# Designing an antibody Fv against a DUF4357 domain

A leucine on a strand, with a tyrosine and an arginine nearby, gave this site its character: a greasy patch bordered by charges. The target was a DUF4357 domain-containing protein from Eubacteriales. Every structure and outcome here was computed, and none was checked by experiment.

Target sequence: MDFYMKSAKNNYLARLTYTEGQFVLKKGSTVSQNVSNHFKSYKTVIKRREEAGIKDDELTLKKDIVFNSSSVAGEFVCGSSCNGPSSWKTESGITLKEWMQSL

Starting Fv: VH: EVQLLESGGGLVQPGGSLRLSCAASGIEYDPFFRQYWVRQAPGKGLEWIGSIISALGGLTYYADSAKGRFTISRDNSKNTLYLQMNSLRAEDTAVYYCARILDVDVLFLELWGQGTLVTVSS VL: DIQMTQSPSSLSASVGDRVTITCQASESISTNRLAWYQQKPGKAPKLLIYRASTLQSGVPSRFSGSGSGTDFTLTISSLQPEDFATYYCQQRTAGLNQKLTFGGGTKVEIK

Structure prediction before any mutation:
């Protein structure tokens, strides 16, 4: 099942696929240019972005990234604290939380 | 076979309107992939007109030459892209191409239609 | 907006010649955001090179791309009869609101 986060203001669009208990952030996703230095995962997000080749003028993922948490994936994308279950939505606008409750 | 097919071009008077269509076949709709309109006036170079991303209600972007006059939309069930052109002027005379990304590793215009001619003349 | 200046606007060459086409951006751009297209009369453009130097699938190895910053080059090492066409460079901006700018084109004609 595919889920999306987007922000015209912060200039990102990302696709997250849920499969077999894992969240896969799909290649071709864009991430925010800025990373807030005030949230607890700041250093981890910076490090993971650098390992993924996200720097300066390169904001697009060139490979899939696996996350155990939709909130951690959301923080990677938006560069700040993220409630993954309420932030990730299907194409039709159903939140990840709502979708998981319907299983 | 993957292809894009433009239609709806023709002769129109200044101030008139046309709607162009771009039907995709051999490739499924994906709300994540950006689609483009690009035009080329006779004997001139390529000009980007605008783009659309369909995910989460869609986002559209326009060149300054198109803002306020042109509208990009999409019918996802028909896998068809549209360009509504209003208040047409002689300088809008061009071949209009639709194009799209095929591979997110590339992120450039890999697939193009054949183009449709729009002529704006009295 | 970023301007892309292509030179020359046209050139005449013989089969077997080495052909060099340049493209200059009005400000520094990432190599990730530069591409080259070939267009033959009456046809749609065809992607040749992306990310400044990577050949698109099916493009002959006589085509190569190079450059960084503001200066980019398309080279045809040994011109073939099928290479007589117009060539365009193109940049895209970063992020979700990607603006595309094409160079003015370079027409390669038979001498």

H: and L: mark the binder's heavy and light chains, and unprefixed residues belong to the target. Numbering is sequential along each chain.

In the starting model, CDR-H1 and CDR-H2 covered Tyr4, Lys6, Leu13 and Arg15, CDR-H3 reached Lys27 and Thr60, and the light chain met Asn11 and Asp57. Each round was built on, and compared with, the best design so far, called the incumbent.

## 1. H:p.Leu107Tyr

Predicted binding was unchanged with H:p.Leu107Tyr. The CDR-H3 leucine had rested against Thr60, whereas tyrosine only grazed it, and the salt bridge from H:Asp105 to Lys27 disappeared. Neither contact appeared decisive, and the starting design remained the incumbent.

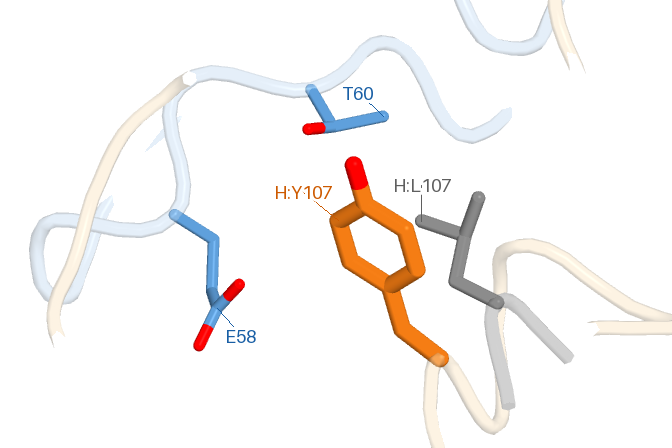
H:p.Leu107Tyr near Glu58 and Thr60, with the old side chain in gray, the new one in orange and target residues in blue. Throughout, dashed lines are the polar contacts of just the one model drawn; the text counts only contacts that most of the models share.

## 2. H:p.Phe32Trp

H:p.Phe32Trp ranked lower and was dropped. In CDR-H1, phenylalanine had lain against Tyr4, Leu13, Ala14, Arg15, Gly28 and Ser29. The variant could not be placed reliably on the target, so its contacts were unknown. The larger double ring may have been too bulky for this enclosed spot.

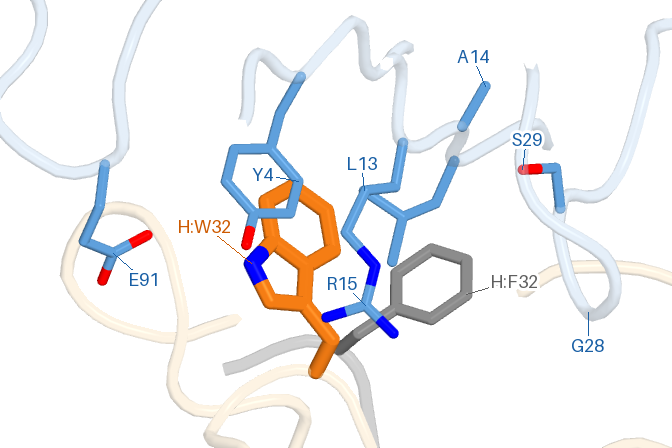
H:p.Phe32Trp overlaid on the earlier design's pose, among Tyr4, Leu13, Arg15 and their neighbours.

## 3. L:p.Arg33Lys

L:p.Arg33Lys scored level with the incumbent and was not kept. The CDR-L1 arginine had packed against Asp57, formed a salt bridge with it and hydrogen-bonded to its backbone. Lysine made only salt bridges, to Asp57 and Glu58.

Elsewhere, H:Leu107 left Thr60 and L:Asn97 lost a backbone hydrogen bond to Asn11, while L:Arg51 moved away from the similarly charged Lys62. These shifts may have cancelled out.

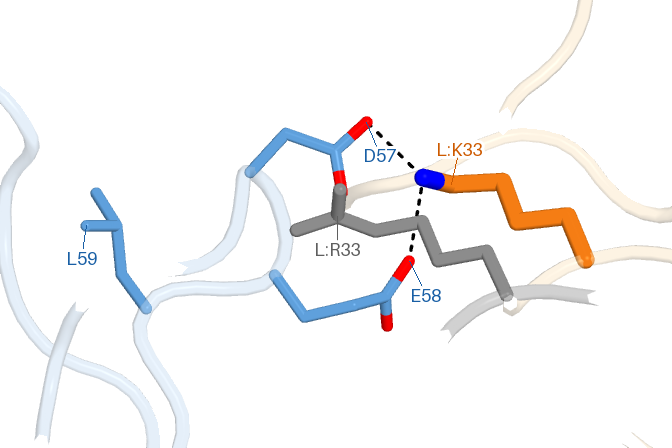
L:p.Arg33Lys beside Asp57, Glu58 and Leu59.

## 4. H:p.Asp30Ile

Predicted affinity decreased with H:p.Asp30Ile, which was rejected. The CDR-H1 aspartate had formed a salt bridge with Arg15, something isoleucine cannot do. A branched hydrocarbon may have suited this charged edge poorly, but the variant's pose was too uncertain to confirm that.

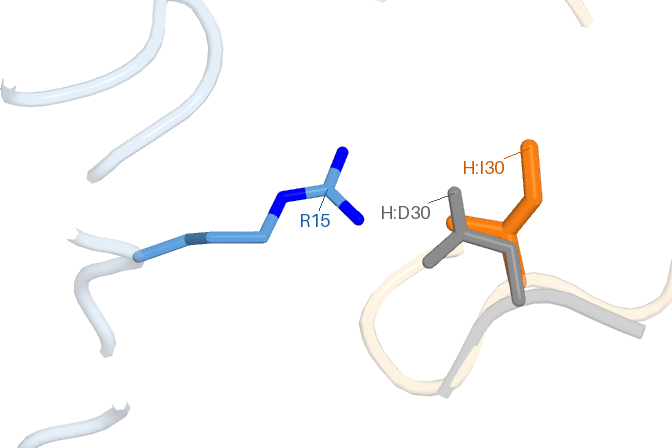
H:p.Asp30Ile overlaid on the earlier design's pose, next to Arg15.

## 5. H:p.Asp105Asn

H:p.Asp105Asn brought neither a predicted gain nor a loss, and was set aside. Removing this CDR-H3 charge broke the salt bridge to Lys27. The asparagine leaned on Lys62 instead, and H:Ile53 came into contact with Leu13. As in round 1, the Lys27 pairing looked dispensable.

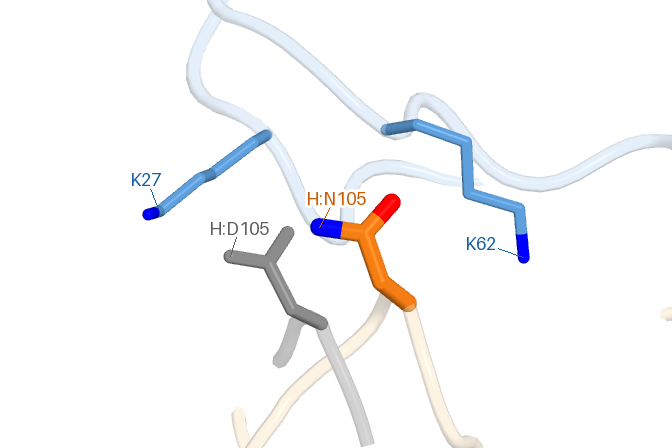
H:p.Asp105Asn with Lys27 and Lys62.

## 6. L:p.Gln98Leu

L:p.Gln98Leu ranked higher and became the incumbent. Neither glutamine nor leucine at this CDR-L3 position made lasting contact with the target.

The differences lay elsewhere. H:Ile53 packed against Leu13, H:Gly58 gained a backbone hydrogen bond to Lys6, and H:Tyr61 bonded to the backbone of Ala8, while L:Asn97 lost its backbone bond to Asn11. The leucine may have influenced how the loops settled, though the contacts did not show how.

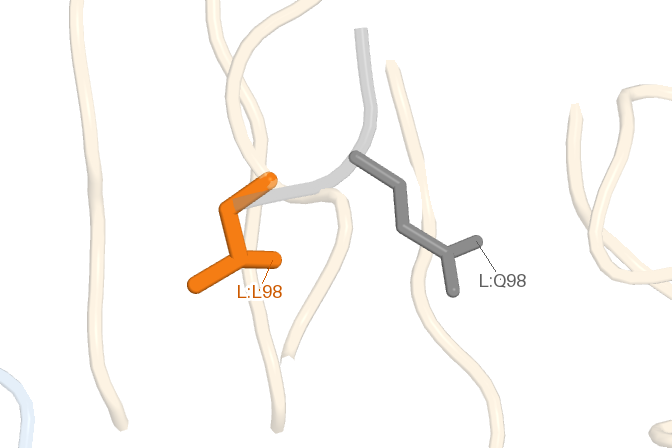
L:p.Gln98Leu, with no target residue close enough to be drawn.

## 7. H:p.Pro31Phe

With H:p.Pro31Phe, predicted affinity held steady and the incumbent stayed. The CDR-H1 proline had touched Tyr4, and phenylalanine reached both Tyr4 and Leu13. However, H:Tyr29 lost its hydrogen bond and packing with Glu91, and H:Asp30 lost its salt bridge to Arg15.

Extra hydrophobic contact seemed to offset the polar losses. This also suggested that the broken salt bridge was not the whole explanation for round 4.

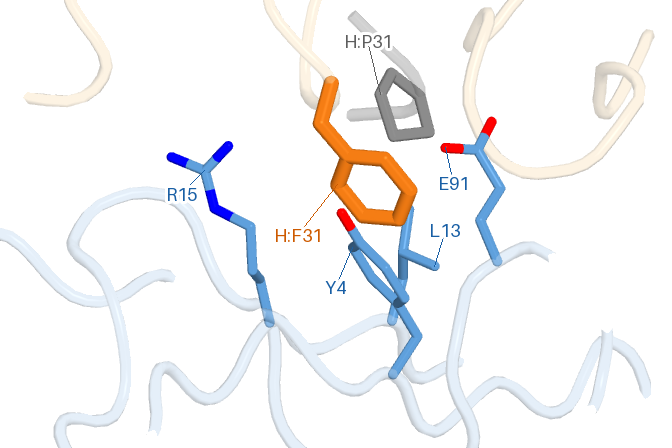
H:p.Pro31Phe with Tyr4, Leu13, Arg15 and Glu91.

## 8. L:p.Arg33His

Predicted binding improved with L:p.Arg33His, and the change was carried forward. In the incumbent, arginine had packed against Asp57 and formed a salt bridge with it. Histidine kept the packing and replaced the bridge with a hydrogen bond to the Asp57 backbone.

Nearby, L:Asn32 switched its hydrogen bond from Glu58 to Asp57, and L:Ala94 shifted from Asp57 to Leu59. H:Ala55 gained contact with Tyr4, while H:Tyr61 let go of Ala8. Given that lysine had brought no benefit, this acidic loop appeared to reward a compact hydrogen-bonding ring more than a long cation.

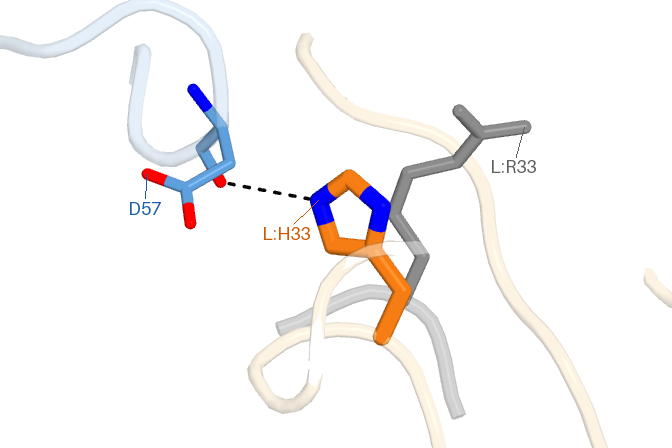
L:p.Arg33His against Asp57.

## 9. L:p.Gly95Lys

L:p.Gly95Lys produced a predicted loss and was discarded. The CDR-L3 glycine had only brushed Asn11, Thr30, Leu59 and Thr60. Lysine packed against Asn11, but both L:Ala94 and L:Leu96 lost their backbone hydrogen bonds to that residue.

New hydrogen bonds formed from H:Arg34 to Thr30 and from H:Tyr61 to Asn11, and L:Arg51 drew close to Lys62 again. The long, positive side chain may have disturbed the loop's fit around Asn11.

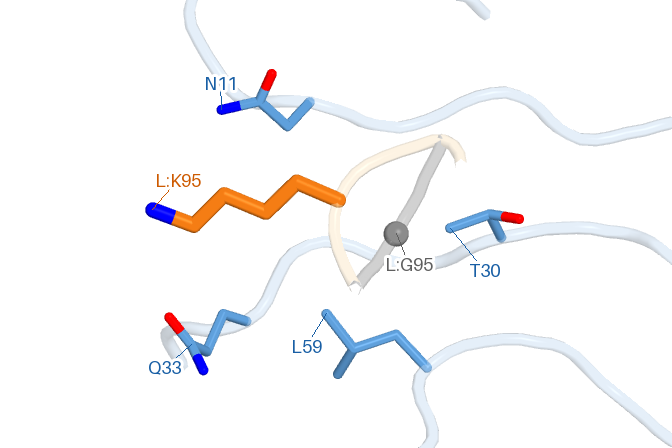
L:p.Gly95Lys among Asn11, Thr30, Gln33 and Leu59.

## 10. H:p.Leu59Gly

H:p.Leu59Gly ranked alongside the incumbent and was not adopted. The CDR-H2 leucine had touched Ala8, and glycine made no lasting contact, while L:Ala94 regained contact with Asp57. Since a whole side chain could go without evident cost, the Ala8 contact was probably peripheral.

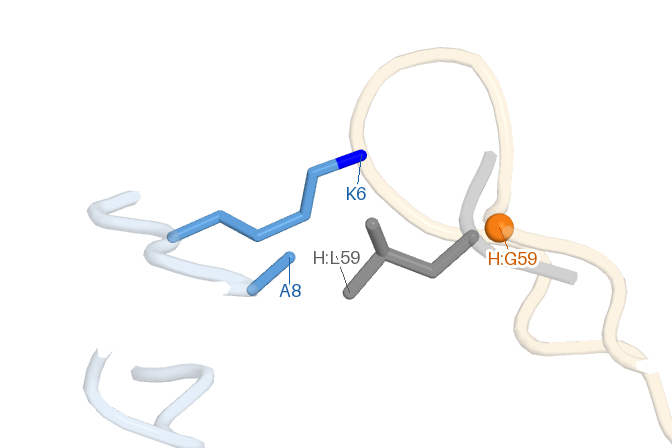
H:p.Leu59Gly near Lys6 and Ala8.

## 11. H:p.Phe32Asn

Predicted binding stayed about the same with H:p.Phe32Asn, so phenylalanine remained. Its ring had covered Leu13, Ala14, Arg15, Gly28 and Ser29, whereas asparagine touched only Gly28. H:Val104 also left Lys27 and Gly28, while H:Asn76 gained a hydrogen bond to Glu91 and L:Ala94 met Asp57.

The contacts did not fully explain why so much packing could be spared. The ring may have been an imperfect fit all along.

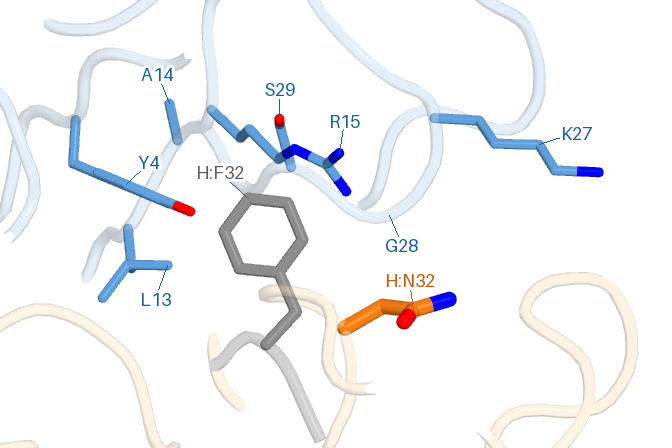
H:p.Phe32Asn with Leu13, Arg15, Gly28 and surrounding target residues.

## 12. H:p.Tyr29Phe

H:p.Tyr29Phe made no appreciable difference to predicted affinity and was left out. Removing the hydroxyl from this CDR-H1 residue eliminated its hydrogen bond to Glu91, and the ring found no stable contact. That bond probably contributed little, as is common where water competes for polar groups.

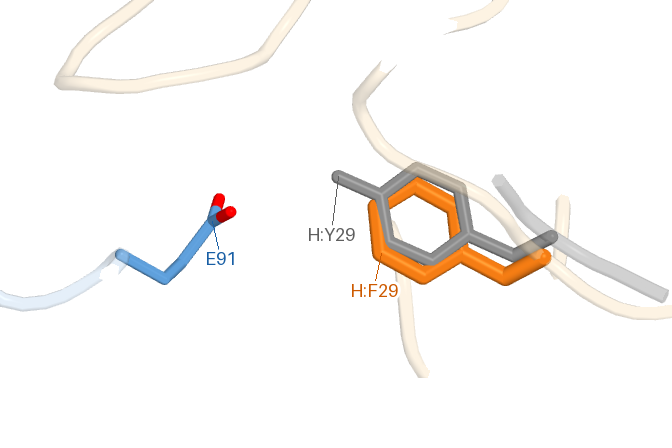
H:p.Tyr29Phe beside Glu91.

## 13. H:p.Leu56Ile

The H:p.Leu56Ile variant scored on a par with the incumbent and went no further. The CDR-H2 leucine had contacted Tyr4, Met5, Lys6, Lys89 and Glu91. Isoleucine retained only Tyr4 and Lys6, along with the backbone hydrogen bond to Lys6. Those shared strand contacts were plausibly the ones that mattered.

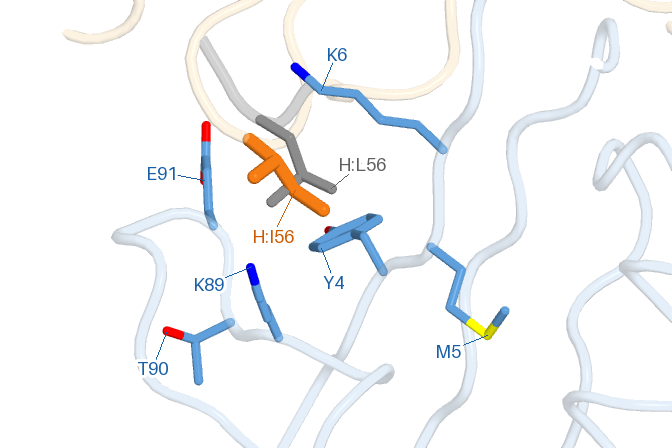
H:p.Leu56Ile with Tyr4, Met5, Lys6 and the Lys89 to Glu91 loop.

## 14. H:p.Phe32Ile

H:p.Phe32Ile gave a predicted gain and took over as the incumbent. Like phenylalanine, isoleucine packed against Leu13, Arg15 and Gly28, but it gave up Ala14 and Ser29 and reached Tyr4. H:Val104 moved from Lys27 and Gly28 to Lys62, L:Ala94 touched Asp57, and L:Arg51 approached Lys62.

The variants at this position suggested a preference for a medium-sized hydrophobe. Tryptophan was probably too large, and asparagine avoided crowding but offered little packing. Isoleucine seemed to cover the patch without the bulk of a ring.

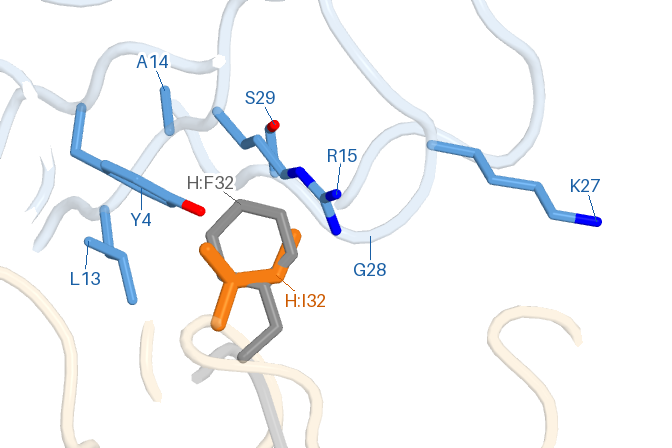
H:p.Phe32Ile among Tyr4, Leu13, Arg15, Gly28 and their neighbours.

## 15. L:p.Gly95Asp

L:p.Gly95Asp left predicted binding unchanged and was not retained. Where glycine had made only glancing contacts, aspartate packed against Asn11 and hydrogen-bonded to it. H:Phe33 also met Gly28, and L:Ala94 formed a main-chain hydrogen bond with Leu59.

These additions brought no net benefit, for reasons the contacts did not reveal. Still, the position tolerated a short acidic side chain better than it had the long basic one.

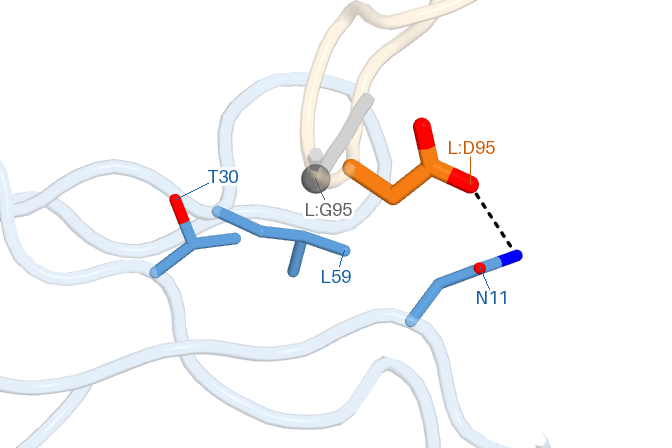
L:p.Gly95Asp with Asn11, Thr30 and Leu59.

## 16. L:p.Leu96Pro

L:p.Leu96Pro scored below the incumbent and was abandoned. The CDR-L3 leucine had spanned Asn11, Tyr12 and Leu13, but proline reached only Asn11. Lost coverage of the strand was the likely cause, and proline's constrained backbone may also have altered the loop.

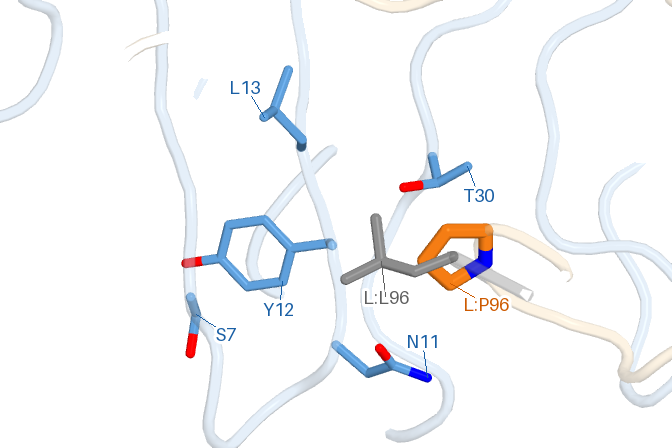
L:p.Leu96Pro near Asn11, Tyr12 and Leu13.

## 17. L:p.Lys99Arg

Predicted affinity did not shift with L:p.Lys99Arg, and lysine was kept. Neither residue engaged the target steadily from this CDR-L3 position. Exchanging one positive side chain for another here appeared to leave the interface alone.

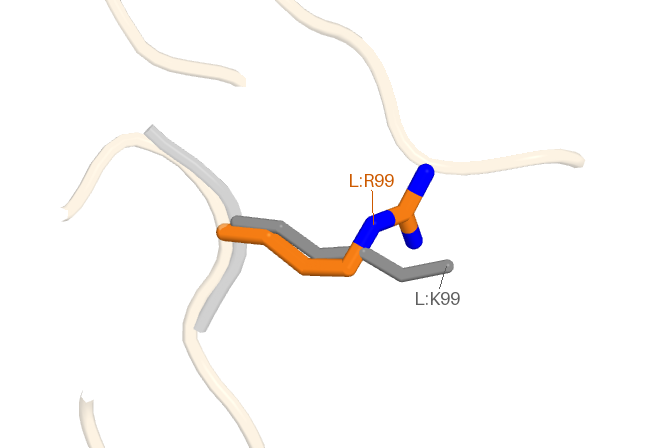
L:p.Lys99Arg, with no target residue near enough to appear.

## 18. H:p.Phe33Ser

H:p.Phe33Ser ranked about equal to the incumbent, which stayed in place. This CDR-H1 phenylalanine had just skimmed Gly28, and serine made no persistent contact. Although next in sequence to H:Ile32, the ring seemed to add little to the interface.

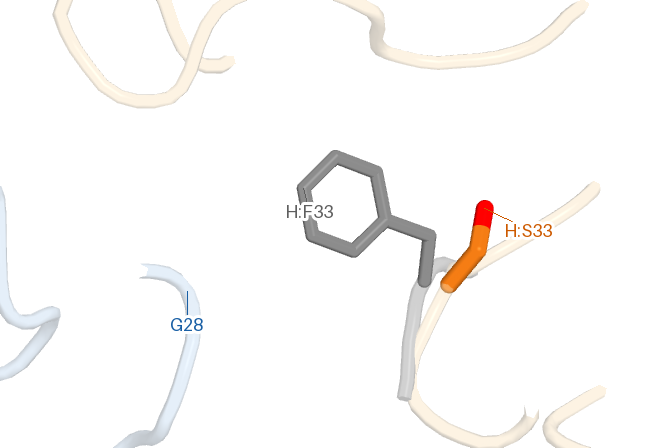
H:p.Phe33Ser near Gly28.

## The resulting design

The best design was the round 14 incumbent, carrying L:p.Gln98Leu/L:p.Arg33His/H:p.Phe32Ile. It ranked far higher than the starting Fv, although confidence in its predicted interface was only moderate.

Final Fv: VH: EVQLLESGGGLVQPGGSLRLSCAASGIEYDPIFRQYWVRQAPGKGLEWIGSIISALGGLTYYADSAKGRFTISRDNSKNTLYLQMNSLRAEDTAVYYCARILDVDVLFLELWGQGTLVTVSS VL: DIQMTQSPSSLSASVGDRVTITCQASESISTNHLAWYQQKPGKAPKLLIYRASTLQSGVPSRFSGSGSGTDFTLTISSLQPEDFATYYCQQRTAGLNLKLTFGGGTKVEIK

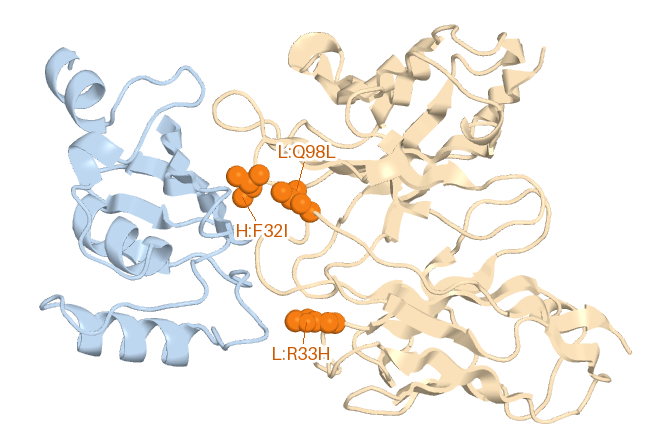
The final complex, with the target in pale blue, the binder in pale orange and side chains that differ from the start as orange spheres.

## What the predictions favored

The predictions favored aliphatic side chains over the strands bearing Tyr4 and Leu13. H:Ile32 and L:Leu96 were the best-supported positions, with H:Pro31, H:Ile53 and H:Ala55 adding contact. H:56 accepted leucine or isoleucine, and the backbones of H:56 and H:58 hydrogen-bonded to Lys6.

At the acidic loop, the preferred arrangement was hydrogen bonding to Asp57 from L:His33, accompanied by L:Ser30 and L:Asn32, with L:Arg92 pairing with Glu58. Aspartate was worth keeping at H:30, opposite Arg15. Leucine was favored at L:98, apparently through an indirect effect.

The choices to avoid were tryptophan at H:32, isoleucine at H:30, lysine at L:95 and proline at L:96. Contacts with Ala8, Lys27, Thr60 and Glu91 could be lost at little predicted cost, and simply adding contacts did not reliably raise a design's rank.